Researcher: A phenylalanine is the only aromatic residue at this site on a DNA packaging protein from Eubacteriales. The target sequence is MIITLEEAKNLLRVDFEEDNGLIQTLINTIPQYLENKTGRPWDTDVINPLVKTLAGFLLKSWYDGSTPQLEKTIENIIATLTPMAR

The starting minibinder is DFDELFDIIVDAIIAVALLIQEIQEAGDEEAVKELTELLDKLLDAHDYLEEVYESEDDDEEEKLKEILETVKEIMEEVKEVVEEFRERLAQ

Predicted starting complex, target first:
Amino acid sequence: MIITLEEAKNLLRVDFEEDNGLIQTLINTIPQYLENKTGRPWDTDVINPLVKTLAGFLLKSWYDGSTPQLEKTIENIIATLTPMAR
Amino acid sequence: DFDELFDIIVDAIIAVALLIQEIQEAGDEEAVKELTELLDKLLDAHDYLEEVYESEDDDEEEKLKEILETVKEIMEEVKEVVEEFRERLAQ
Repeated sequence: MIITLEEAKNLLRVDFEEDNGLIQTLINTIPQYLENKTGRPWDTDVINPLVKTLAGFLLKSWYDGSTPQLEKTIENIIATLTPMAR
Repeated sequence: DFDELFDIIVDAIIAVALLIQEIQEAGDEEAVKELTELLDKLLDAHDYLEEVYESEDDDEEEKLKEILETVKEIMEEVKEVVEEFRERLAQ
């Protein structure tokens, strides 16, 4: 599991439970999204720390709304991961 | 400027995350814990820079200098952790 619900809520600064289902749904999309972007799966027994960091930025973008800088940050990290997928 | 500082922080985040990966593979749990805490501080710096970017306050330049100094301090601590890790490997 790349990121847990509790970890996601902490980084999003969400302390209420009404959005747990939404946040969990977003978490569940991360593995396929990253595999589509990089060409390999990242939901492994040992999670790459950069992949976990990227998941945090993706959740912020999807839950809180994206900005041009956040998209640039996400793109930079994906570009770093892609050569590592070989 | 904002673009340059964002790039510095993102590069630092990437570098520290990759160091954590390397050190996890070596099994040094103490160094992993210390670097993870430092990575969290870099992520907080990224968040704060986004807040400053959106606020466009008059004291913007002073806040940018403060963020840069914080990132520099974090990266010095990262260097110390890596040096200690490498010394443990050499023994």

How do they meet?

Modeller: All structures and outcomes here come from computation, not experiment. That target ring, Phe57, meets Leu43 and His46 on the binder's second helix. The binder's first helix runs from target Gln69 and Thr73 across Leu50 and Ile77 to Pro49.

Researcher: What do Ile14Phe and Glu51Arg do together?

Modeller: They are predicted to be strongly deleterious. Binder Ile14 nestles against target Leu50, Ile77 and Thr80, while Glu51 has no lasting partner. The mutant cannot be placed reliably. A ring may crowd that hydrophobic patch, but neither substitution is isolated.

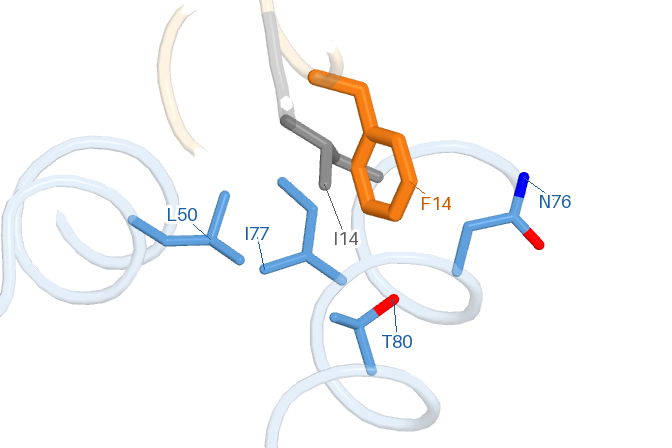
Ile14Phe near target Leu50, Ile77 and Thr80, with the old side chain gray, the new orange and the target blue. Dashes in these pictures mark polar contacts in a single prediction; some don't hold up in repeat predictions, and the text doesn't count them.

Researcher: And His46Gln?

Modeller: Predicted affinity is far lower, with no trustworthy binding arrangement. Binder His46 rests on target Phe57 and hydrogen-bonds to Thr73. Glutamine can form hydrogen bonds too, so the missing ring probably matters.

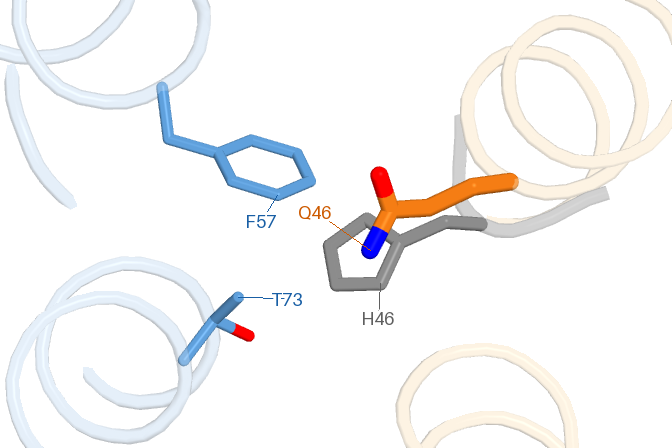
His46Gln with target Phe57 and Thr73.

Researcher: What about Phe6Tyr, on the first helix?

Modeller: It is less likely to bind, by the model. Tyrosine keeps phenylalanine's contact with target Gln69 and adds hydrogen bonds to that residue's backbone and to Thr73. However, binder His46 loses its own bond to Thr73, suggesting competition.

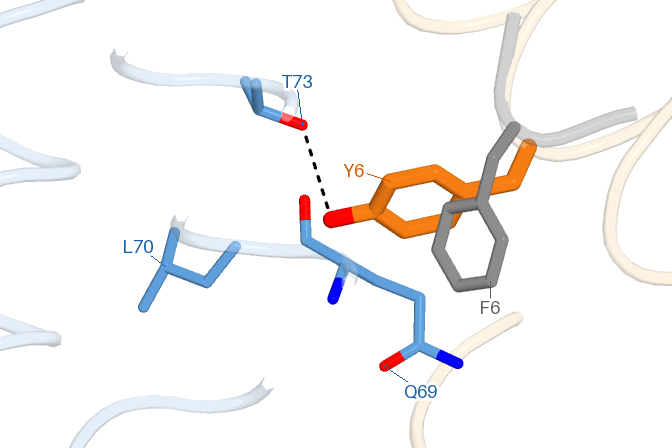
Phe6Tyr with target Gln69, Leu70 and Thr73.

Researcher: And Phe6Asn?

Modeller: Predicted affinity is lower. Asparagine only grazes target Gln69 and Thr73, and is probably too small and polar to replace the ring lying against Gln69.

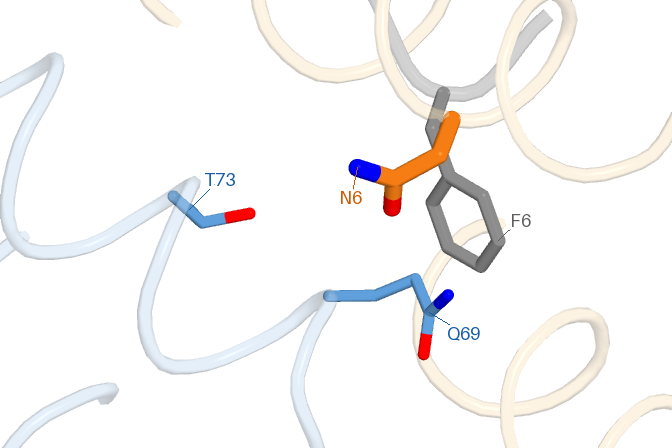
Phe6Asn with target Gln69 and Thr73.

Researcher: How does Asp3Glu with Glu60Asp fare?

Modeller: The pair is predicted to be neutral. Binder Asp3 just brushes target Gln69, whereas the longer glutamate forms a salt bridge with Lys72. Binder Leu18 also reaches target Leu50, while binder position 60 stays unengaged.

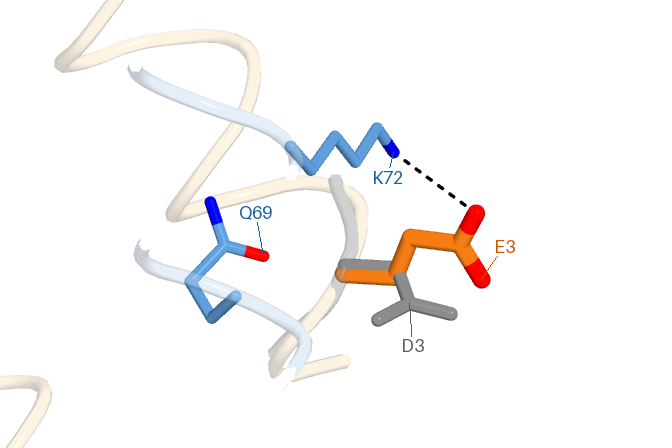
Asp3Glu with target Gln69 and Lys72.

Researcher: What of Glu54Ala, on the second helix?

Modeller: Predicted affinity is essentially unchanged. The glutamate only skims target Thr67, so alanine apparently gives up little.

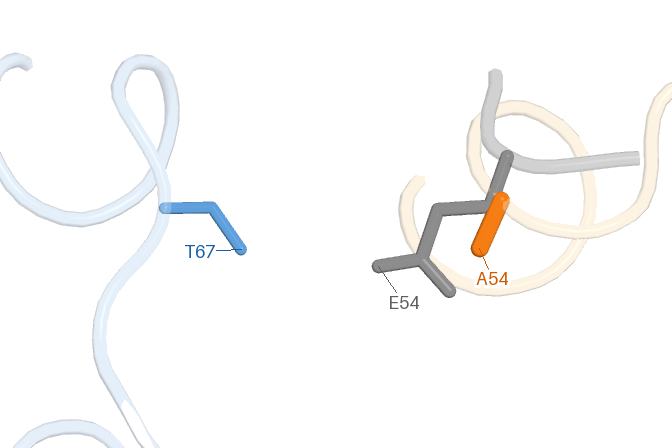
Glu54Ala with target Thr67.

Researcher: And Ile20Leu with Glu25Leu?

Modeller: This mutant is predicted to be beneficial and becomes the incumbent. Binder position 20 lies against target Pro49 before and after, and position 25 has no stable partner. Binder Leu18 gains target Leu50, while Ala17 loses Pro49. These shifts don't clearly explain the gain, though leucine's preference for helices may help.

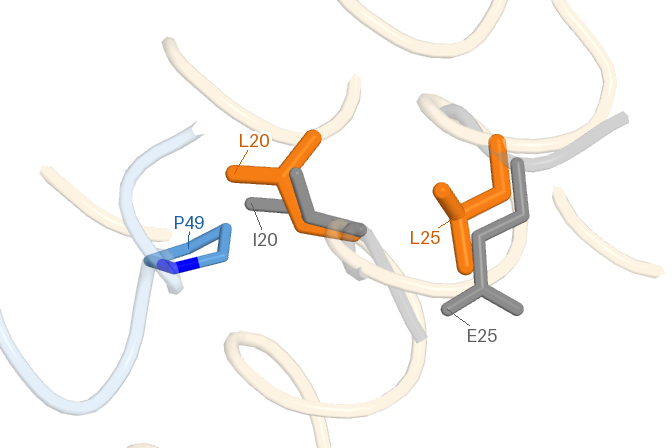
Ile20Leu and Glu25Leu with target Pro49.

Researcher: What happens with Asp1Ser and Lys41Gln?

Modeller: They are predicted to be neutral. Neither binder position, at the chain's start or on the second helix, engages the target before or after.

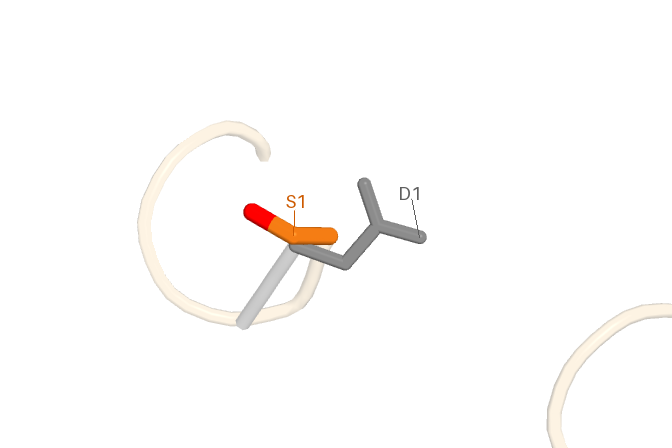
Asp1Ser, with no target residue close enough to draw.

Researcher: And Phe6Trp with Ala17Ser?

Modeller: The model makes this much less likely to bind. Tryptophan keeps target Gln69, adds Leu70 and hydrogen-bonds to Thr73. Serine keeps Leu50 and hydrogen-bonds to Thr53. Other contacts appear too, though binder Leu18 loses Leu50. The additions don't explain the drop; a bulky ring or a hydroxyl beside hydrophobic surface may fit poorly.

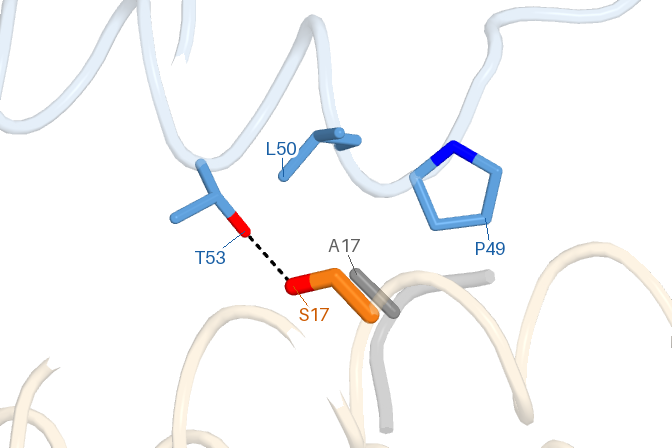
Ala17Ser with target Pro49, Leu50 and Thr53.

Researcher: How about Ile13Tyr, Asp47Asn and Glu50Arg?

Modeller: Predicted affinity falls steeply, and no dependable complex emerges. Binder Ile13 and Glu50 have only marginal contacts, but Asp47 forms a salt bridge with target Lys60. Removing acids and adding arginine near that lysine may be unfavorable, although the tyrosine could also be responsible.

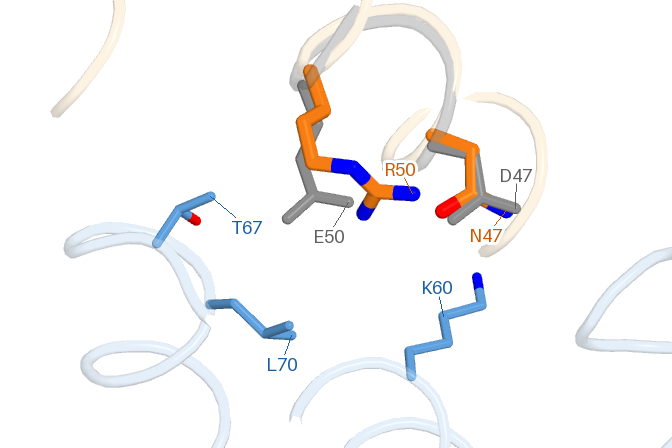
Glu50Arg and Asp47Asn, overlaid on the earlier design's pose, with target Lys60, Thr67 and Leu70.

Researcher: And Ile14Trp, Leu18Lys and Gln21Ile?

Modeller: Together they are predicted to be severely deleterious, leaving the binder's placement uncertain. Binder Ile14 and Leu18 cover the hydrophobic patch around target Leu50, Ile77 and Met84, and Gln21 hydrogen-bonds to Asn48. Bulk and charge on that patch are plausible causes.

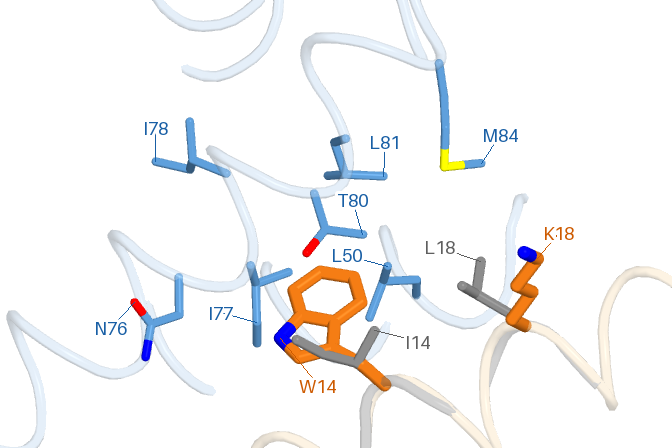
Ile14Trp and Leu18Lys, overlaid on the earlier design's pose, with target Leu50, Ile77, Thr80 and Met84.

Researcher: What do Phe6Leu and Leu20Phe give?

Modeller: A much lower predicted affinity. The new side chains still meet target Gln69 and Pro49, respectively. Binder Phe2 gains Gln69 and Leu18 loses Leu50, which hardly accounts for so large a drop.

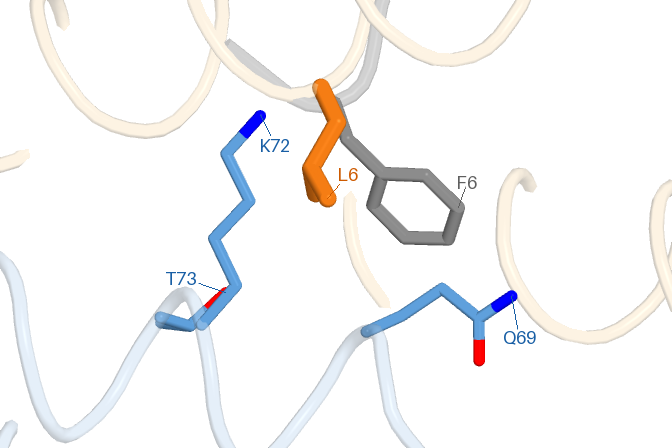
Phe6Leu with target Gln69, Lys72 and Thr73.

Researcher: And Asp3Asn, Leu20Tyr and Gln24Glu?

Modeller: This mutant is far less likely to bind, by the model, and has no reliable position on the target. In the incumbent, Asp3 is unengaged, Leu20 rests on target Pro49, and Gln24 brushes Ile47 and Pro49. Position 20 may lack room for a ring, though neither aromatic substitution there comes alone.

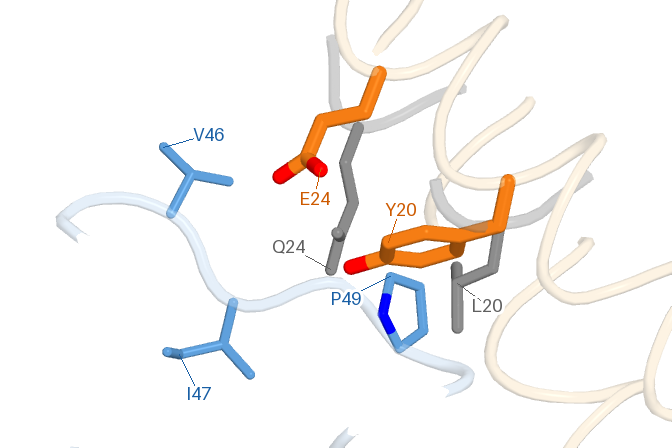
Leu20Tyr and Gln24Glu with target Val46, Ile47 and Pro49.

Researcher: What about Asp3Glu alone?

Modeller: It is predicted to be neutral. The salt bridge to target Lys72 returns, binder Asp47 gains one with Arg13, and Ala17 regains Pro49. Such charge pairs may barely repay the water they displace.

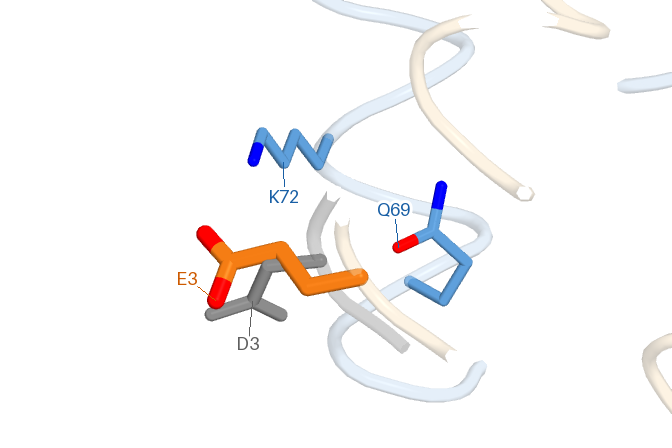
Asp3Glu with target Gln69 and Lys72.

Researcher: And Gln21Tyr?

Modeller: Predicted affinity is higher, making this the incumbent. Glutamine's hydrogen bond to target Asn48 disappears, but tyrosine still lies against Asn48 and Pro49, and binder Ala17 regains Pro49. Aromatic rings pair well with proline, which probably outweighs the lost bond.

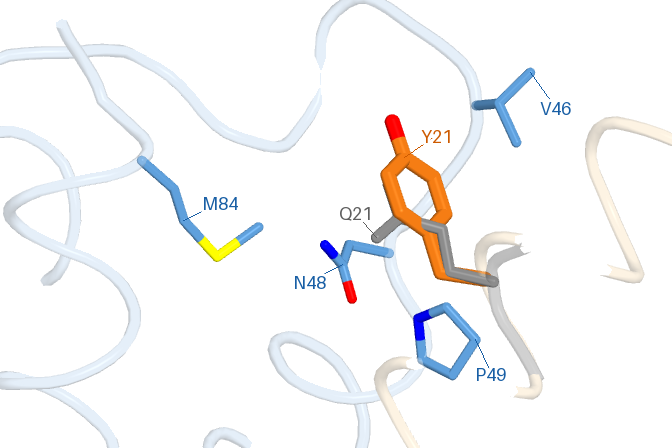
Gln21Tyr with target Val46, Asn48, Pro49 and Met84.

Researcher: How do His46Tyr, Glu77Lys and Glu80Lys fare?

Modeller: The model finds this mutant more likely to bind, so it becomes the incumbent. Binder Tyr46 keeps histidine's contact with target Phe57 and hydrogen bond to Thr73, and now also presses against Thr73. The lysines, on the third helix, have no lasting target contact. The larger ring may fit better, but the change in charge could contribute.

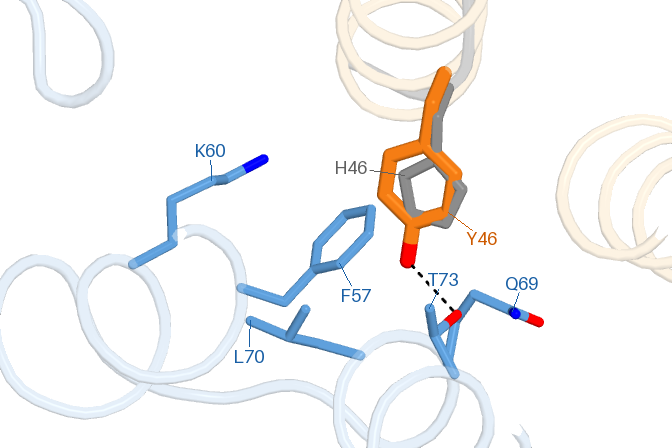
His46Tyr with target Phe57, Lys60, Gln69, Leu70 and Thr73.

Researcher: And Ala17Ser with Tyr21Lys?

Modeller: They are predicted to be deleterious, so the incumbent stays. Lysine still touches target Asn48 and Pro49, but without a ring. Serine keeps Leu50, loses Pro49 and bonds to Thr53. Binder Ile14 loses Leu50, despite new contacts elsewhere with target Phe57 and Arg13. Poorer hydrophobic packing could explain the result.

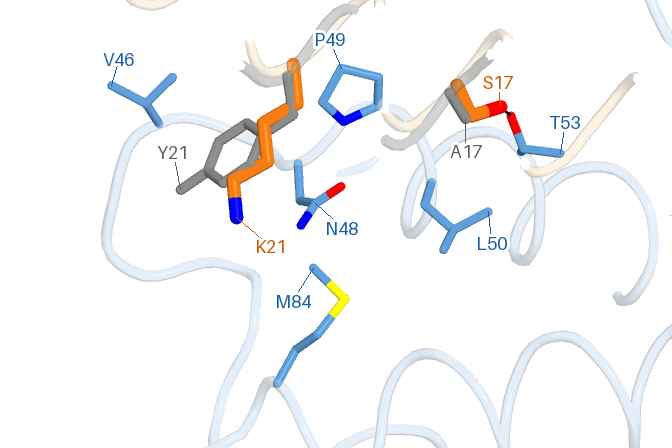
Tyr21Lys and Ala17Ser with target Asn48, Pro49, Leu50 and Thr53.

Researcher: Which design is best overall?

Modeller: The one carrying Ile20Leu, Gln21Tyr, Glu25Leu, His46Tyr, Glu77Lys and Glu80Lys. Its predicted affinity is far higher than the starting design's, and its interface is modelled confidently. Its sequence is DFDELFDIIVDAIIAVALLLYEIQLAGDEEAVKELTELLDKLLDAYDYLEEVYESEDDDEEEKLKEILETVKEIMEKVKKVVEEFRERLAQ

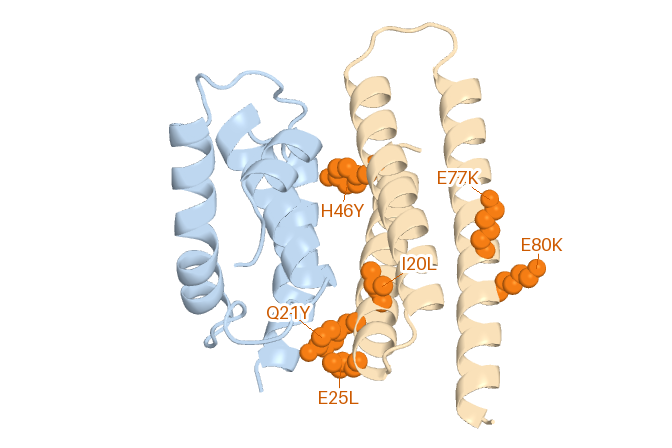
The final complex, with the target pale blue, the binder pale orange and the changed side chains as orange spheres.

Researcher: What does this target want from a binder?

Modeller: The predictions favor aliphatic side chains along the first helix: Val10 on target Thr73, Ile14, Ala17 and Leu18 around Leu50, and Leu20 on Pro49. They favor rings at particular binder positions: Phe6 against target Gln69, Tyr21 against Pro49, and Tyr46 beside Leu43 on Phe57, with a hydrogen bond to Thr73. Binder Asp7 pairs with target Lys72, Asp47 with Arg13 and Lys60, and Glu50 with Lys60.

They argue against tyrosine or asparagine at binder position 6 and glutamine at 46. Less certainly, since those substitutions come in combinations, they disfavor rings at 14 or 20, polar side chains at 17 or 18, and losing the acids near target Lys60. Extra hydrogen bonds or salt bridges do not by themselves ensure higher predicted affinity.